# Fitting a helical minibinder to a CENP-V/GFA domain protein

A protein surface rich in charged side chains poses a chemical problem: water already solvates it well, so a binder must compensate for the interactions it displaces. This site on a bacterial CENP-V/GFA domain-containing protein offered many arginines, interspersed with aspartates and a few nonpolar residues, mostly on strands and loops.

Target sequence: MSGPHVEASCHCGAVRFTLDAAPEVVTDCNCSICRRYGVLWAYYSPTQVHFDPAPPETDTYGWGRRGILFHRCKTCGCMTHWSSVDPKRDRMGVNARMLEPQVLAAARVRLLDGASAD

Starting minibinder, 92 residues: NRLLKILGISEEQAKDYDYVLNNISEIKSRLEKFIMAVYASGLSSESKSELDNSYYFHKDFVDKIVNGKASKRMVSFIQRQLIQMNEVLARQ

Co-folded model of the target and the binder:
């Protein structure tokens, strides 16, 4: 993996991570939980997302389809990422709002109608 | 359909309840192999995530069929998974 990596963190700094590449596209999903979190998703392989500390000090919420956990910082409550309980699943999502504003602003926003998926 | 071709399944076989039921372990195995190839591919991150979501939408249900009980309702979920994944592939 090459190219400029970028850094992100929750508000309080307890959950920090770097991405092997800045996101080119972020996804604004309108499904029930995503709209309430106000999240913009950037998708990666878990091997491209590096937490410090690892594992991150988060609480999780499981909703909807099994096997996805939404993580929030134990200290400040920022929703930082989702993870899969299936270790074979080579996908995760980070909340791109944890990136520096300049990095986020460079990404194109894709609208996803997740509310119609159910 | 590109996905059916990759899986080695005809359209008639994919619509055949008894065929899908009797071959569900093989179909599941080939779908898993396909999704692993998607992860390793040069597809965009968004395309990988769309295929990933389609694959995992029904996976828990497919796993239950493979391990125990089958019904026409359960087979239709597998058929729906194949349709959804093919639609994502067609946009590539």
């Amino acid at each position: 993996m090459s190219g400029p990596h970028v850094e992100a963190s929750c508000h309080c700094g307890a959950v920090r991570f770097t991405l092997d590449a800045a996101p080119e596209v972020v996804t604004d999903c309108n499904c029930s939980i995503c709209r309430r979190y106000g999240v913009l998703w950037a998708y990666y392989s878990p091997t491209q997302v590096h937490f410090d500390p690892a594992p991150p000090e988060t609480d999780t919420y499981g909703w909807g389809r099994r096997g996805i956990l939404f993580h929030r910082c134990k200290t400040c409550g920022c929703m930082t990422h989702w993870s899969s309980v299936d270790p074979k699943r080579d996908r995760m999502g980070v909340n791109a709002r944890m990136l520096e504003p300049q990095v986020l602003a460079a990404a194109r926003v894709r609208l996803l109608d997740g509310a119609s998926a159910d | 359909n590109r996905l059916l071709k990759i899986l080695g399944i005809s359209e008639e076989q994919a619509k055949d309840y008894d065929y899908v039921l009797n071959n569900i372990s093989e179909i599941k195995s080939r779908l898993e192999k396909f999704i692993m190839a998607v992860y390793a591919s040069g597809l965009s991150s968004e395309s990988k995530s769309e295929l990933d979501n389609s694959y995992y939408f029904h996976k828990d249900f497919v796993d239950k069929i493979v391990n125990g009980k089958a019904s026409k309702r359960m087979v239709s979920f597998i058929q729906r998974q194949l349709i959804q994944m093919n639609e994502v592939l067609a946009r590539q």

All structures and outcomes described here came from computational prediction, with no affinities measured.

## 1. E46A and N53D

The first variant combined E46A and N53D, and was predicted to impair binding. In binder helix 4, Glu46 had rested against target Val25, and Asn53 had hydrogen-bonded to target Arg89. Ala46 found no lasting partner, while Asp53 only grazed target Leu112. Either change could have been responsible, and neither was kept.

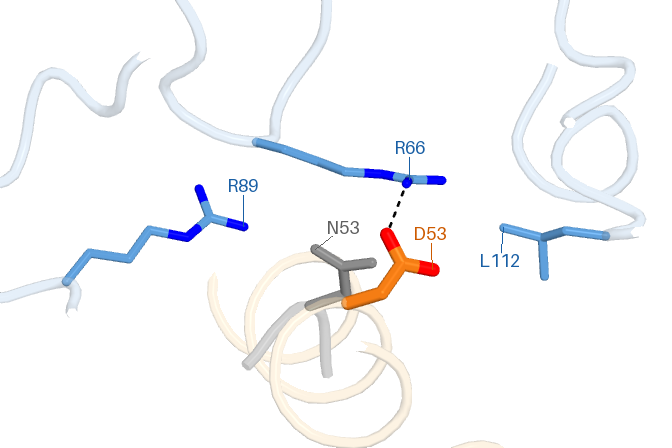
N53D is shown near target Arg66, Arg89 and Leu112, with the old side chain gray, the new one orange and target residues blue. Throughout, dashed lines are the polar contacts of just the one model drawn; the text goes by what most predictions agree on, which may be fewer bonds.

## 2. S45N

For S45N, predicted affinity rose above that of the starting design. Like serine, the binder's new asparagine hydrogen-bonded to target Arg91 and the backbone of target Tyr43, but the binder shifted position. Its Asn53 gained contacts with target Arg110 and Leu112, while its Glu32 and Glu50 lost salt bridges. The longer side chain may have allowed a better overall fit. S45N was carried forward.

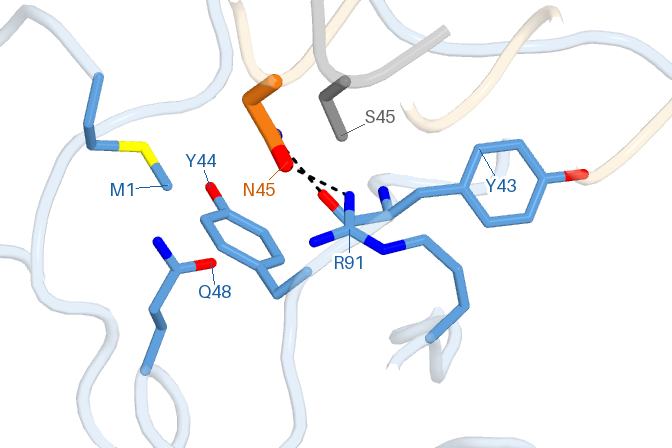
S45N is shown with target Tyr43, Tyr44, Gln48 and Arg91.

## 3. Y39Q

The Y39Q variant underperformed the best design so far in the model. Tyr39, in binder helix 3, had lain across target Arg89, Asp90 and Arg91, whereas glutamine touched only Asp90. A broad ring probably covered this loop better than a flexible amide, and tyrosine stayed.

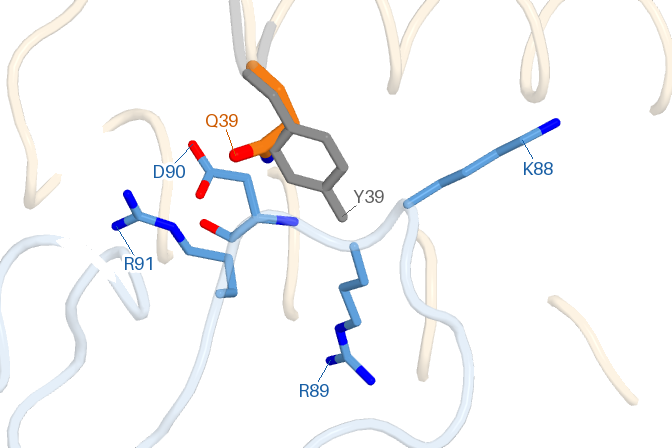
Y39Q is shown beside target Lys88, Arg89, Asp90 and Arg91.

## 4. N45Y

Modeling N45Y suggested greatly impaired binding. Binder Asn45 had hydrogen-bonded to the target's Tyr43 backbone and Arg91, but with tyrosine the binder could not be placed reliably. The ring may have been too bulky for a position that accommodated serine and asparagine. Asparagine was retained.

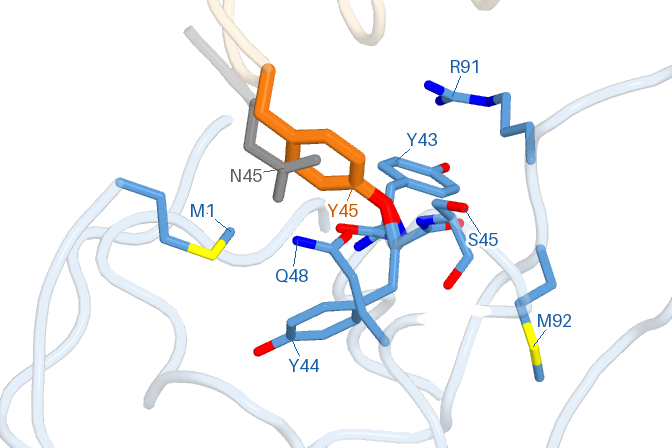
N45Y is shown among target residues including Tyr43, Tyr44 and Arg91.

## 5. R30K

With R30K, computed affinity fell. Neither side chain at this position in binder helix 3 made lasting contact with the target. Elsewhere, binder Glu32 and Glu50 regained salt bridges, while binder Asn53 lost its hold on target Arg110 and Leu112. No direct contact explained this rearrangement, and the change was dropped.

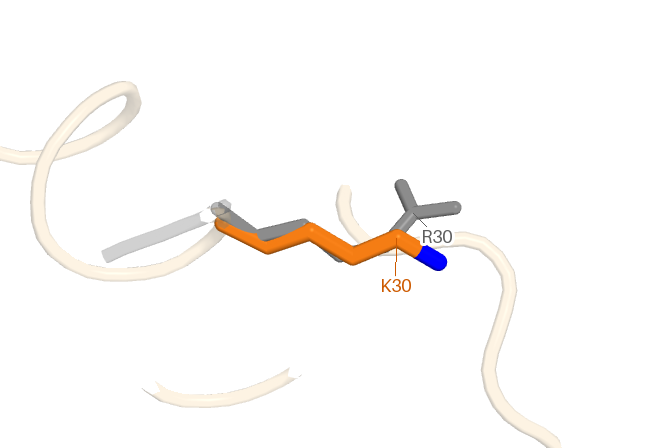
R30K is shown with the old binder laid onto the new pose and no target residue close enough to draw.

## 6. E50Q

The E50Q variant was predicted to fall far short of the best design so far. Both side chains lay against target Arg110, but glutamine lacked the negative charge. Binder Ser49 and Asn53 also lost hydrogen bonds to target Arg91 and Arg110, respectively. Glutamate, which was kept, may have steadied helix 4 against this basic surface even without a salt bridge.

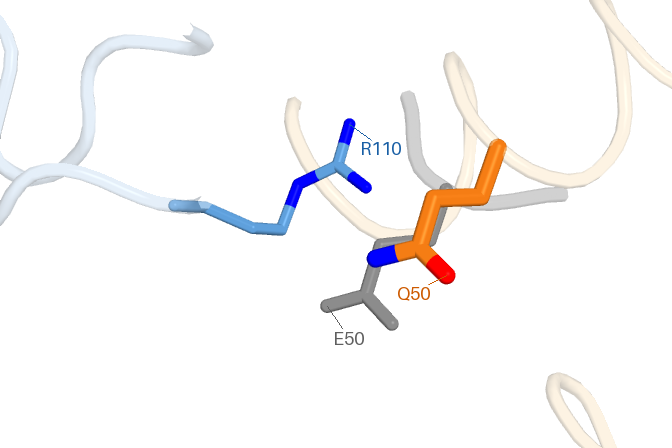
E50Q is shown beside target Arg110.

## 7. N53D and F57L

Together, N53D and F57L were predicted to enhance binding. Binder Asp53 kept asparagine's packing against target Tyr43 and Leu112, added a hydrogen bond to that tyrosine, and replaced the hydrogen bond to target Arg110 with a salt bridge. Binder Phe57 had touched target Arg66, Leu112, Gly114 and Ala117; leucine retained only Leu112. In helix 5, binder Arg80 gained a salt bridge to target Asp113.

The smaller leucine may have let the aspartate settle in, although the two contributions could not be separated. N53D had appeared in a poorer variant alongside E46A and before S45N, so its surroundings probably mattered. Both N53D and F57L were carried forward.

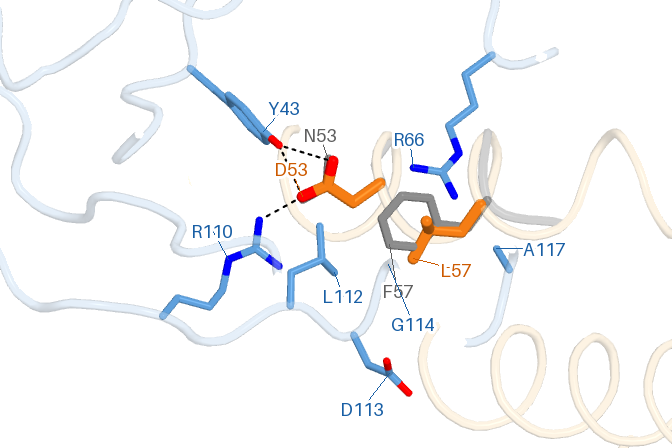
N53D and F57L are shown with target residues including Tyr43, Arg66, Arg110 and Leu112.

## 8. M36Q

For M36Q, predicted affinity stayed about level. Binder Met36 had leaned on target Lys88, and glutamine instead hydrogen-bonded to that residue's backbone. One interaction apparently compensated for the other, and methionine remained.

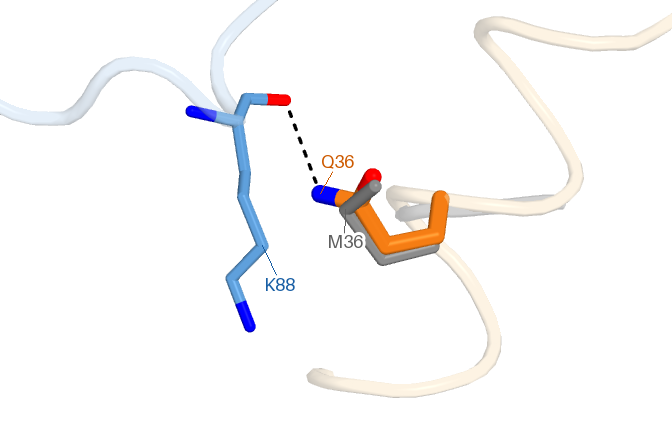
M36Q is shown beside target Lys88.

## 9. M36Q and K48Y

A variant carrying M36Q and K48Y greatly underperformed the best design so far in the model. Binder Lys48 had only brushed target Arg91, whereas tyrosine hydrogen-bonded to the backbone of target Asp90. Binder Gln36 now had no steady partner. Target Arg91 gained salt bridges to binder Asp52 and Asp53 but lost hydrogen bonds to binder Asn45 and Ser49. Since M36Q alone had been tolerated, the tyrosine probably upset this network. Both changes were discarded.

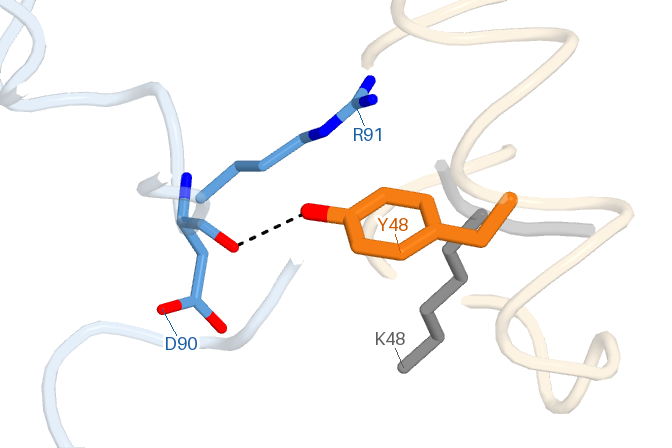
K48Y is shown with target Asp90 and Arg91.

## 10. M36K and D53E

When M36K and D53E were modeled together, binding appeared much weaker. Binder Lys36 brought a positive charge close to target Lys88. Binder Glu53 kept the salt bridge to target Arg110 but lost contact with target Tyr43. Repulsion, the longer acid or both could explain the loss, and neither change was kept.

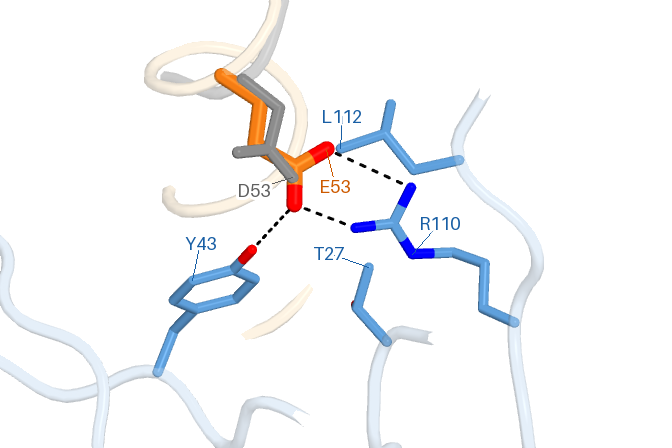
D53E is shown with target Thr27, Tyr43, Arg110 and Leu112.

## 11. L57Y

With L57Y, computed affinity fell sharply. The binder's new tyrosine met target Ala117 instead of Leu112, and binder Asp53 lost contact with target Tyr43 and Leu112. Phenylalanine had been accommodated here earlier, so the hydroxyl, or a ring next to the newly introduced aspartate, may have spoiled the fit. Leucine stayed.

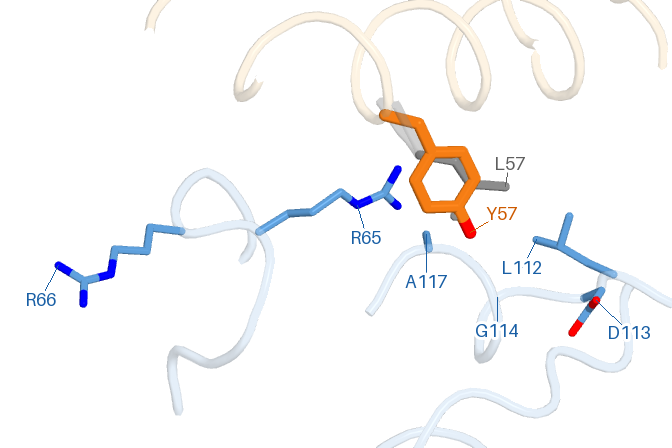
L57Y is shown with target residues including Arg66, Leu112 and Ala117.

## 12. D53Q

The D53Q variant was predicted to perform far below the best design so far. Glutamine still touched target Tyr43 but no longer hydrogen-bonded to it, and the salt bridge to target Arg110 became a hydrogen bond. Binder Arg80 also lost its pairing with target Asp113. Aspartate was retained, its charge and short reach apparently suiting this position.

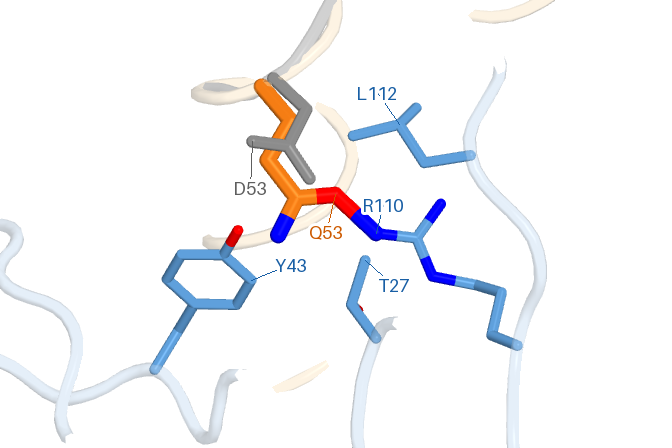
D53Q is shown with target Thr27, Tyr43, Arg110 and Leu112.

## 13. R73K

Modeling R73K left binding essentially unaffected. Arg73, in binder helix 5, had formed a salt bridge with target Asp118 and a hydrogen bond to the backbone of target Ser116. Lysine scarcely reached either, suggesting that these interactions contributed little. The change was not adopted.

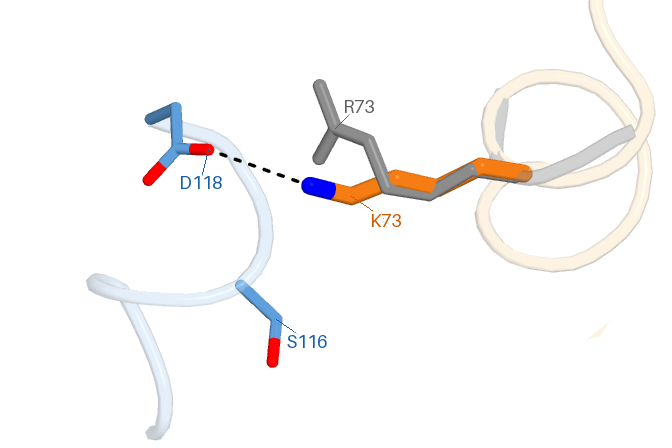
R73K is shown with target Ser116 and Asp118.

## 14. S49A

For S49A, predicted affinity dropped steeply. Alanine preserved the packing against target Tyr43 but lacked the hydroxyl that had hydrogen-bonded to target Arg91. So large an effect from so small a change suggested that this bond was central to the interface. Serine was kept.

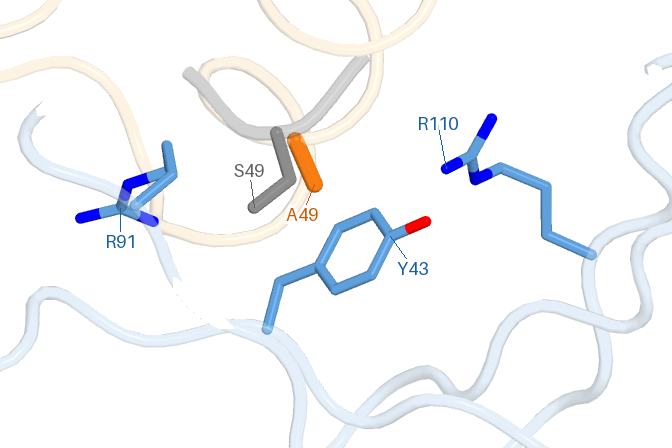
S49A is shown with target Tyr43, Arg91 and Arg110.

## 15. Y56F

The Y56F variant performed much like the best design so far in the model. Both rings rested against target Arg89, so this hydroxyl appeared dispensable. With nothing gained, tyrosine remained.

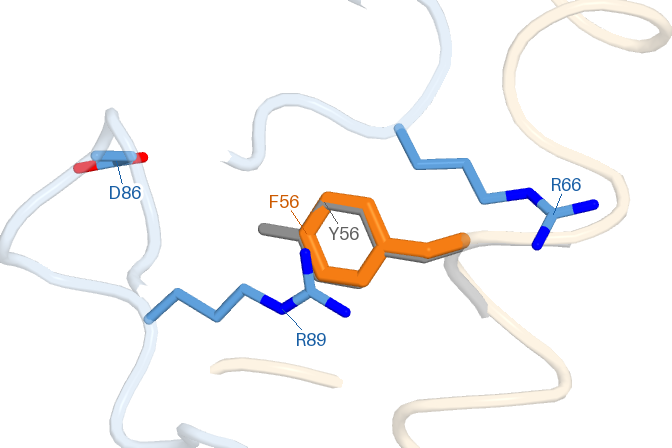
Y56F is shown with target Arg66, Asp86 and Arg89.

## 16. D52Y

D52Y was predicted to impair binding severely. The binder's new tyrosine still lay against target Arg91 but lost aspartate's salt bridge to target Arg89. Binder Asn45 also lost its hydrogen bonds to the target's Tyr43 backbone and Arg91. Lost charge and added bulk may both have contributed, and the change was rejected.

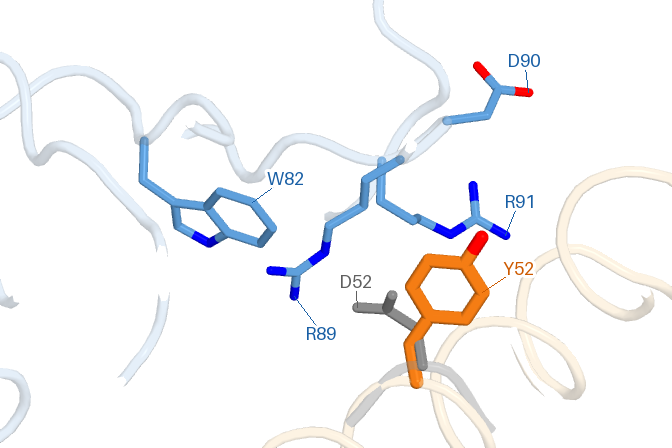
D52Y is shown with target Trp82, Arg89, Asp90 and Arg91.

## What the target wants from a binder

The best design overall carried S45N, N53D and F57L. Its interface was modeled with confidence, and it was predicted to bind far better than the starting design.

Final sequence: NRLLKILGISEEQAKDYDYVLNNISEIKSRLEKFIMAVYASGLSNESKSELDDSYYLHKDFVDKIVNGKASKRMVSFIQRQLIQMNEVLARQ

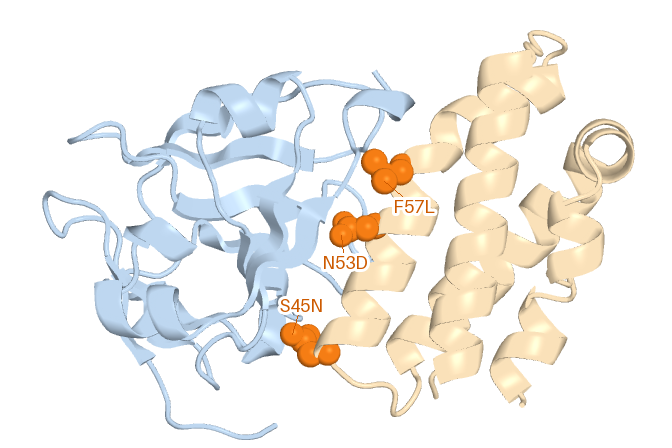
The final complex is shown with the target pale blue, the binder pale orange and the side chains changed by S45N, N53D and F57L as orange spheres.

The predictions favored an interface carried by compact polar and acidic side chains on binder helix 4. Binder Asn45 and Ser49 supplied hydrogen bonds to target Arg91, and binder Asp52 paired with target Arg89. Binder Glu50 and Asp53 faced target Arg110, with the aspartate also engaging target Tyr43. For packing around this network, the predictions favored tyrosine at binder position 39 and leucine over tyrosine at 57. They tolerated methionine or glutamine at 36, tyrosine or phenylalanine at 56, and arginine or lysine at 73.

They disfavored neutral replacements for the acids at binder positions 50, 52 and 53, loss of the hydroxyl at 49, and tyrosine at 45, 52, 57 and probably 48. Positive charge beside target Lys88 and a longer acid at binder position 53 were also suspect, although they were modeled only together.